# Mutating a minibinder against Protein yippee-like

The target is Protein yippee-like, from Mesangiospermae.

Target sequence: MGRLYIETVQNSGGEGGEGRVRKIFKCKWCKVEFASYYDILSKDFQGRFGRAYLFRNVVNISLGPSEERLLVSGWHTVCDIYCTSCQQILGWKYEKAYEESQKYKEGMYILEKERMLKEGW

Starting binder: QIEELIEAILKALQAALTKDNSPAMKRKKKRYKKRLKRLVAKYLLSNIDEELKIVMLKLIKAIMRGASRKELVKIYKEFRKVMKKKGYID

Here is the predicted structure of the unmutated complex.
Amino acid sequence: MGRLYIETVQNSGGEGGEGRVRKIFKCKWCKVEFASYYDILSKDFQGRFGRAYLFRNVVNISLGPSEERLLVSGWHTVCDIYCTSCQQILGWKYEKAYEESQKYKEGMYILEKERMLKEGW
Amino acid sequence: QIEELIEAILKALQAALTKDNSPAMKRKKKRYKKRLKRLVAKYLLSNIDEELKIVMLKLIKAIMRGASRKELVKIYKEFRKVMKKKGYID
Repeated sequence: MGRLYIETVQNSGGEGGEGRVRKIFKCKWCKVEFASYYDILSKDFQGRFGRAYLFRNVVNISLGPSEERLLVSGWHTVCDIYCTSCQQILGWKYEKAYEESQKYKEGMYILEKERMLKEGW
Repeated sequence: QIEELIEAILKALQAALTKDNSPAMKRKKKRYKKRLKRLVAKYLLSNIDEELKIVMLKLIKAIMRGASRKELVKIYKEFRKVMKKKGYID
């Protein structure tokens, strides 16, 4: 009784799921599942050390402290995100965007491609 | 990778824009400048878009010489405009 509960990623794109192949991003190190391919909002984001995907929904992560951060796209409030199982840093969650054009990111997650493995393709 | 250099620029810039003059902040600013110098040397000849390289170097040079907040913000806005033009941000 003290172990963290580990979730499985749901195939978010299909009612019933029959028309879609399950495509999942997993932790590179410990293989817990993070996100569905079908929850990608953008593939062209910049992470801390490489390219990243913007996701609407992720699981099996924990949030670091909220902080203001100057990004290329302006000031934001973000929390770094970590794999809940192995504690590797993965990216960040956008909490607040101070510019109107950037507010679509609020509540969304950036995960770095190099920190994930693909399953299903 | 250009993303690592971009992050280093932004961290150094954020530190330079703070009004905190504590010894701890002064050490942080020095550490960020040192890392930025190392990364510039590592990525100087990278295949970076020339217009982007020019504005990145302009911003880096301003940070290193301790430019005013007003000048730093002006150059940051130029950098952001070029990044948007080149498709790095929306």

Every structure and change in binding here is computed, not measured.

## E3D and Q14D

Does this mutant hold the target as well as its parent? Prediction: no, far less well.

In the binder's first helix, E3 rests against target Q46 and G50, while Q14 hydrogen-bonds to the backbone of target E68 and L70. The mutant has no reliable placement. Aspartate cannot donate hydrogen bonds as glutamine does, but either mutation could be responsible.

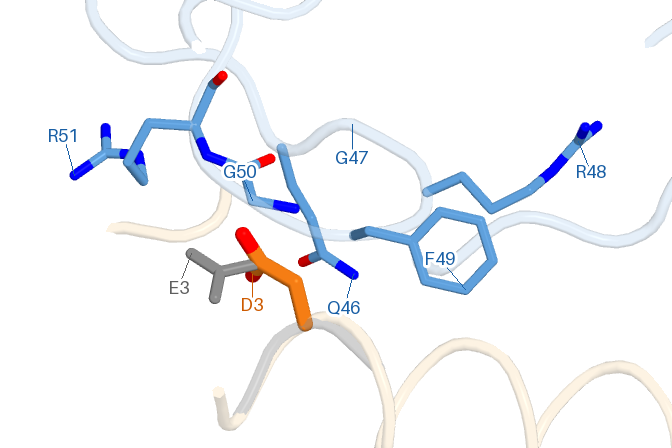
E3D overlaid on the parent's pose near target Q46 and G50, with the old side chain gray, the new one orange and target residues blue. The close-ups each come from a single predicted structure, whose polar contacts are dashed; the description keeps to bonds found in a majority of the models.

## M83Q

Is M83Q an improvement on the parent sequence? Prediction: no, a large step backward.

M83, in the fourth helix, lies against target V72. Glutamine leaves the binder's position uncertain, probably because a polar amide suits valine's greasy surface poorly.

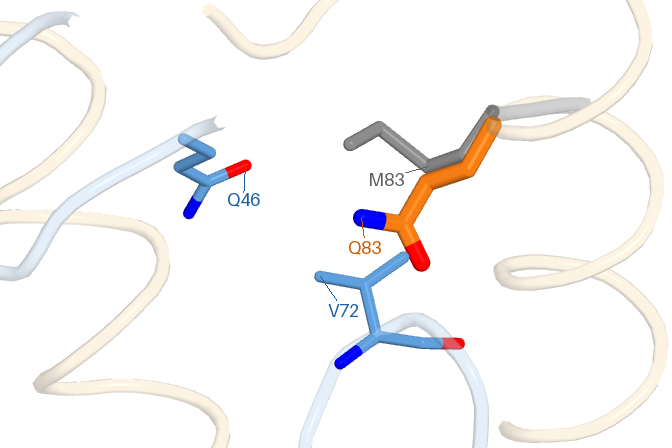
M83Q overlaid on the parent's pose beside target Q46 and V72.

## E7Q

Claim: E7Q makes a better binder. Agree or disagree? Prediction: disagree, it binds worse.

E7, in the first helix, forms a salt bridge with target R48. Glutamine keeps the size but gives no dependable pose, suggesting that the negative charge matters.

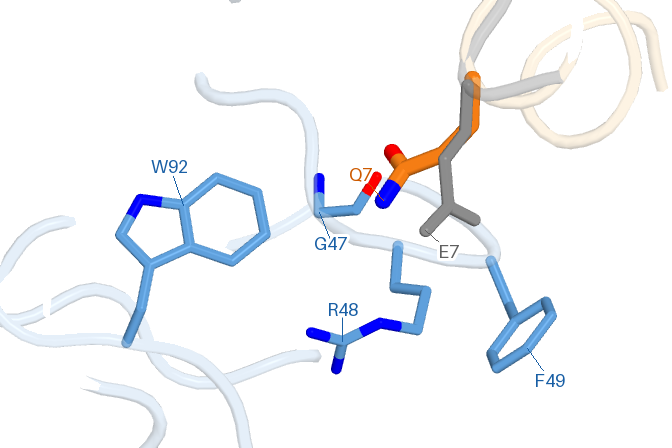
E7Q near target R48 and F49.

## D90Q

Is D90Q deleterious to binding? Prediction: no, it is advantageous.

The binder's last residue trades a hydrogen bond with target Y104 for one with the D44 backbone, and settles against target D44 and F45. Binder I89 also gains contact with target S73. A longer, neutral side chain may sit more easily beside acidic D44. D90Q joins the parent sequence.

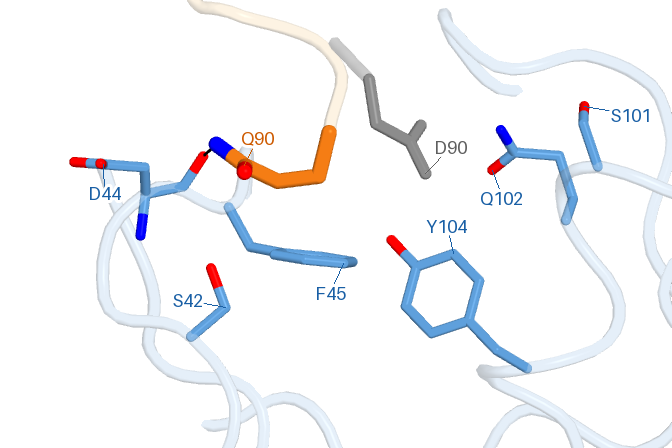
D90Q near target D44, F45 and Y104.

## Y76L

Is Y76L going to bind the target worse? Prediction: yes, far worse.

Y76, in the fourth helix, leans on target L70 and hydrogen-bonds to the backbone of target L71 and G74. Leucine yields no convincing complex. It lacks both ring and hydroxyl, so this mutant alone cannot separate their roles.

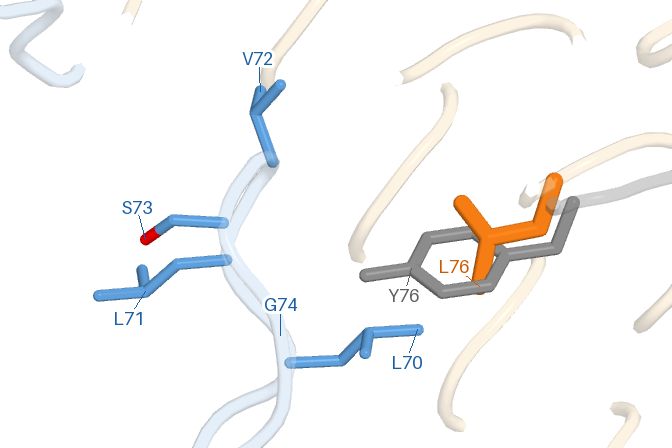
Y76L beside target L70, L71 and G74.

## L10Q and R80K

Do these mutations leave the target bound more firmly? Prediction: no, far less firmly.

L10, in the first helix, nestles against target L71 and V72. R80, in the fourth, bonds to the backbone of target V72 and S73 and pairs with E99. The mutant's placement is unresolved. Lysine keeps the charge, so making position 10 polar is the likelier problem, though neither mutation is isolated.

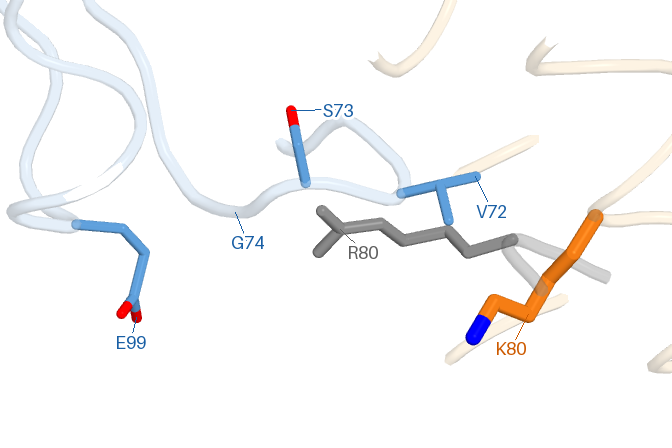
R80K near target V72, S73 and E99.

## E4D

Does E4D keep the parent's hold on the target? Prediction: no, it holds less well.

E4, in the first helix, lies against target F49. Aspartate, one carbon shorter, only grazes that ring, so the loss plausibly comes from reduced reach.

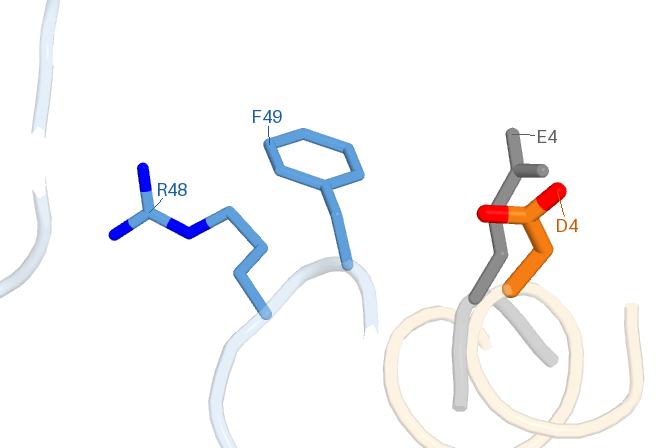
E4D beside target R48 and F49.

## E4T and Y76I

Does this pair improve on the parent sequence? Prediction: no, it is a major setback.

Branched side chains replace the binder's contacts with target F49 and L70, and no trustworthy pose emerges. Losing the ring at 76 could suffice, given Y76L, but threonine's short reach may contribute.

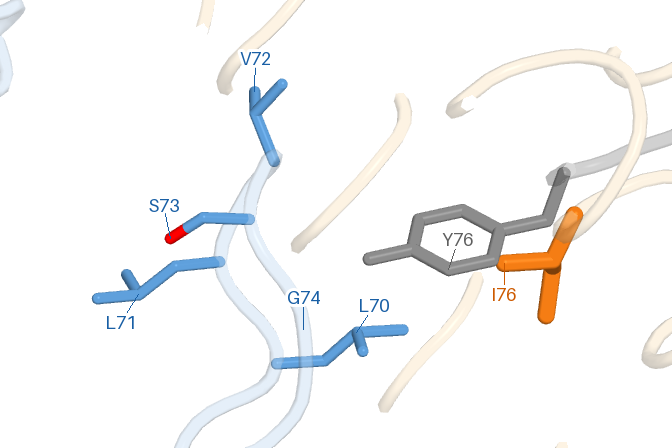
Y76I near target L70, L71 and G74.

## L13I

Claim: L13I strengthens binding. Agree or disagree? Prediction: disagree, it weakens binding greatly.

L13, in the first helix, meets target L70. Isoleucine is equally large and hydrophobic, yet the docking becomes uncertain. Branching closer to the backbone may spoil the fit or the helix.

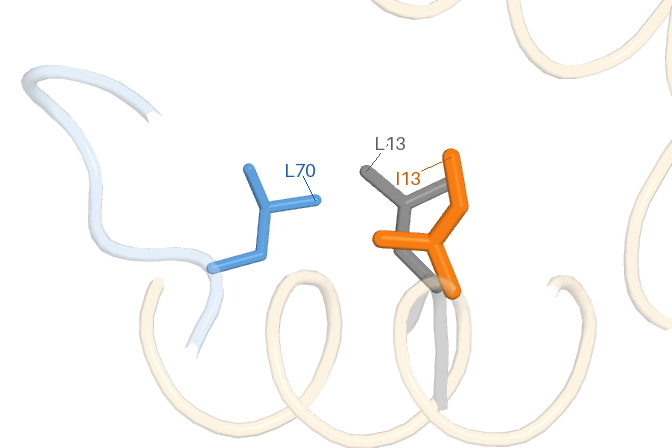
L13I beside target L70.

## E3N and E7D

Does this pair harm binding? Prediction: no, it helps.

E3 simply rests on target Q46, F49 and G50, whereas N3 hydrogen-bonds to Q46 and the G47 backbone while still touching F49 and G50. D7 preserves the salt bridge to target R48, and binder Y88 gains contact with target Q46. The new bonds could explain the gain, but the credit cannot be divided. Both mutations join the parent sequence.

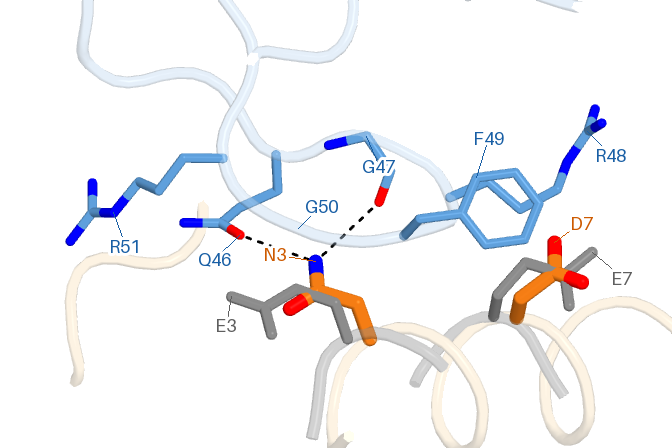
E3N and E7D near target Q46, G47, R48 and F49.

## Q14I

Will Q14I bind worse than the parent? Prediction: yes, much worse.

Q14 touches target L70 and W75 and bonds to the E68 and L70 backbone. Isoleucine's side chain cannot hydrogen-bond, and the model finds no secure pose. Together with the Q14D mutant, this suggests a need for a long amide.

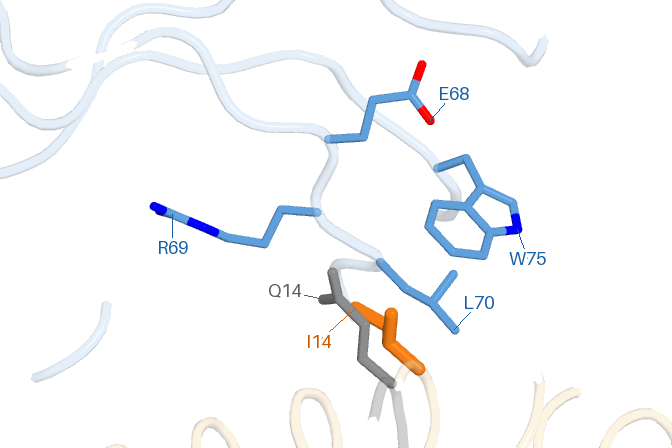
Q14I among target E68, L70 and W75.

## L10Y

Does L10Y tighten the grip on the target? Prediction: no, it loosens it greatly.

Tyrosine replaces the leucine against target L71 and V72, leaving no well-defined complex. With the L10Q mutant in mind, this site probably prefers something compact and nonpolar.

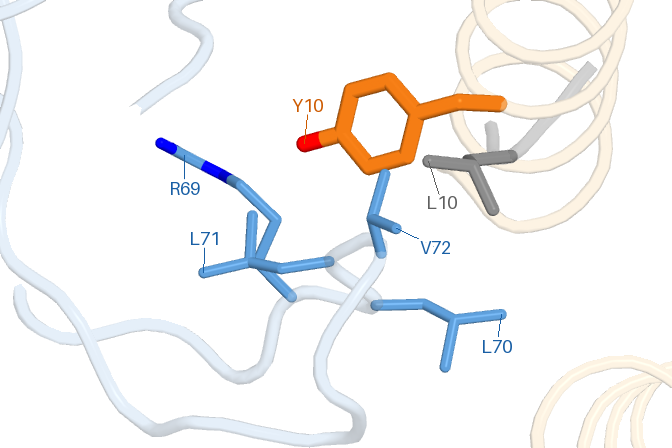
L10Y beside target L71 and V72.

## I89N

Does I89N still hold the target as well as before? Prediction: yes, and even better.

In the binder's tail, I89 touches target V72 and S73. N89 instead meets target F45 and forms a backbone-to-backbone hydrogen bond with Q46. Binder Y88 now reaches target V72, Q90 leaves target F45 and contacts L71, and N3 gains a bond to the target's G50 backbone. The benefit seems to come from a rearranged tail. I89N joins the parent sequence.

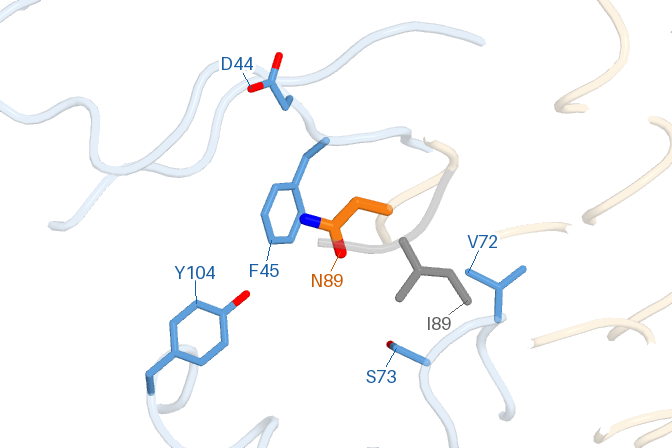
I89N near target F45, V72 and S73.

## Y76F and Y88F

Is this mutant a step up from its parent? Prediction: no, roughly equal.

F76 loses the hydrogen bonds to target L71 and G74 but stays against L70. In the tail, F88 keeps tyrosine's contacts with target Q46 and V72. Set beside Y76L, this implies that the ring at 76 matters more than the hydroxyl. The parent stays unchanged.

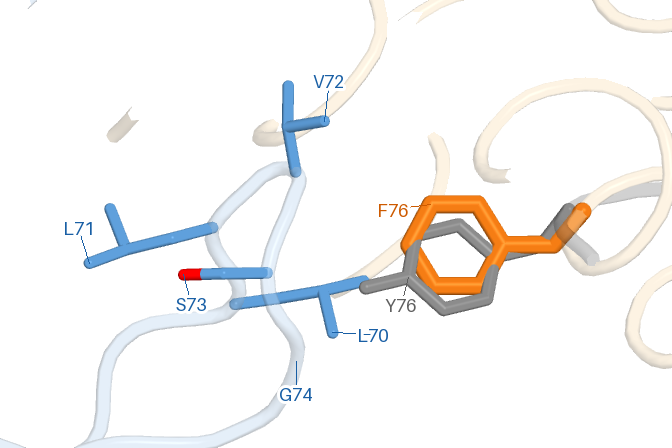
Y76F beside target L70, L71 and G74.

## R80Q and Y88F

Claim: this pair makes a better binder. Agree or disagree? Prediction: disagree, it is about equal.

Q80 keeps a hydrogen bond to the target's V72 backbone but gives up the S73 contacts and E99 salt bridge. F88 still touches target Q46 and V72. That salt bridge appears dispensable here. Neither mutation is kept.

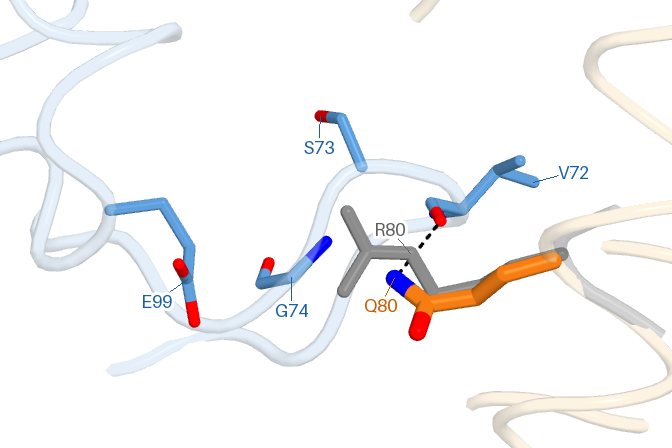
R80Q near target V72, S73 and E99.

## M64L and Y88F

Is this combination deleterious to binding? Prediction: no, it is neutral.

Position 64, in the third helix, makes no lasting target contact as methionine or leucine, and F88 again retains target Q46 and V72. With contacts essentially unchanged, the result is unsurprising. The parent stands.

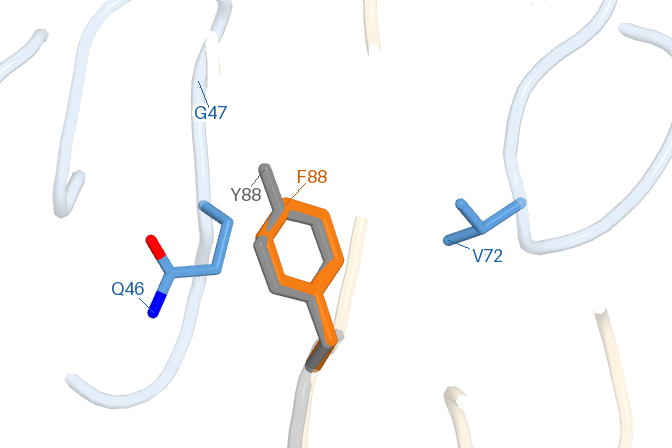
Y88F beside target Q46 and V72.

## I75T

Is I75T going to bind worse? Prediction: no, about equally.

Although it neighbors Y76 in the fourth helix, position 75 has no persistent target contact with either side chain, which may be why it tolerates a more polar one. I75T is not carried forward.

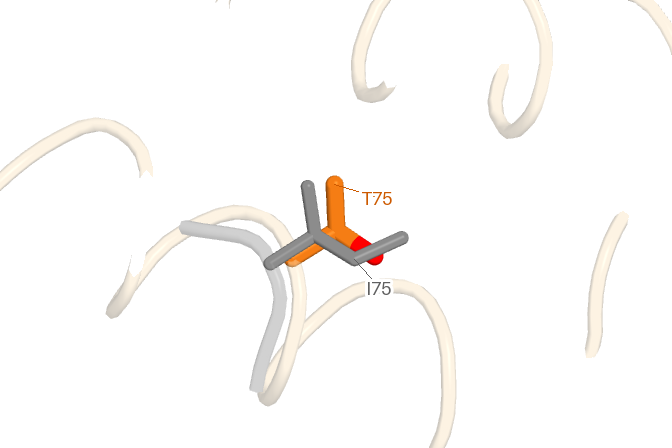
I75T, with no target residue close enough to draw.

## E4L

Does E4L leave the target bound more firmly? Prediction: no, just as firmly.

Leucine lies against target F49 as glutamate does. Alongside E4D, this suggests that enough hydrocarbon to meet the ring matters more than charge. The parent keeps E4.

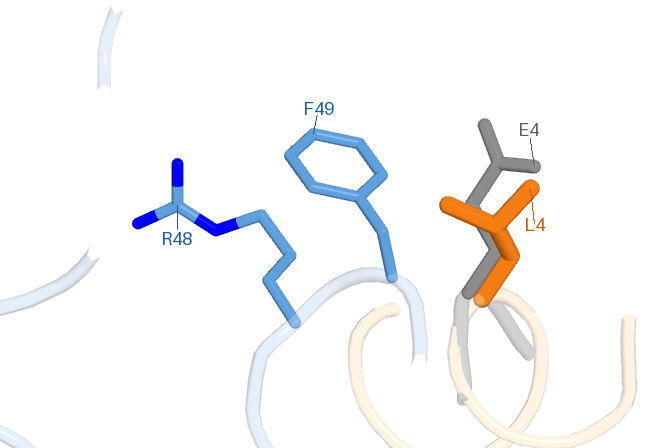
E4L beside target R48 and F49.

## What this target wants

The best design combines E3N, E7D, I89N and D90Q. It has a confidently modelled interface and is predicted to bind far better than the starting binder.

Final sequence: QINELIDAILKALQAALTKDNSPAMKRKKKRYKKRLKRLVAKYLLSNIDEELKIVMLKLIKAIMRGASRKELVKIYKEFRKVMKKKGYNQ

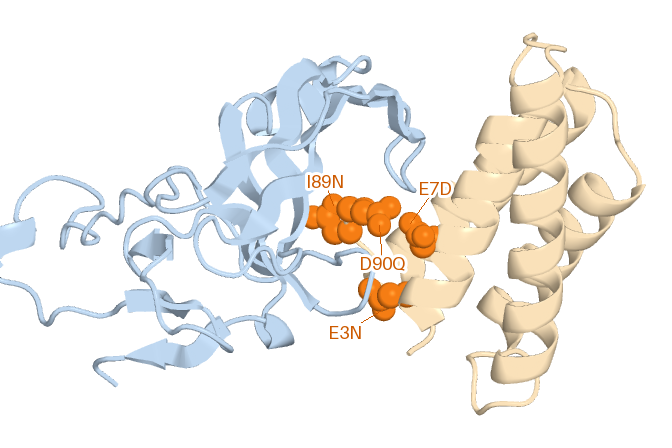
The final complex, with the target pale blue, the binder pale orange and mutated side chains as orange spheres.

The predictions favor a closely fitted hydrophobic surface against target L70 to V72: leucines at binder positions 10 and 13, methionine at 83 and an aromatic ring at 76. Glutamine at 14 adds hydrogen bonds to the target backbone.

Along target Q46 to G50, they favor an acid at binder position 7 for R48, glutamate or leucine at 4 for F49, and asparagine at 3, judged together with D7. In the tail they favor the neutral amides N89 and Q90; in the final model, Q90 touches target L71, V72 and W92. Positions 64, 75, 80 and 88 tolerate some change.

The predictions argue against neutralizing position 7, placing aspartate at 4, replacing glutamine at 14, removing the ring at 76, or altering the shape or polarity of 10, 13 and 83, where even leucine to isoleucine is costly.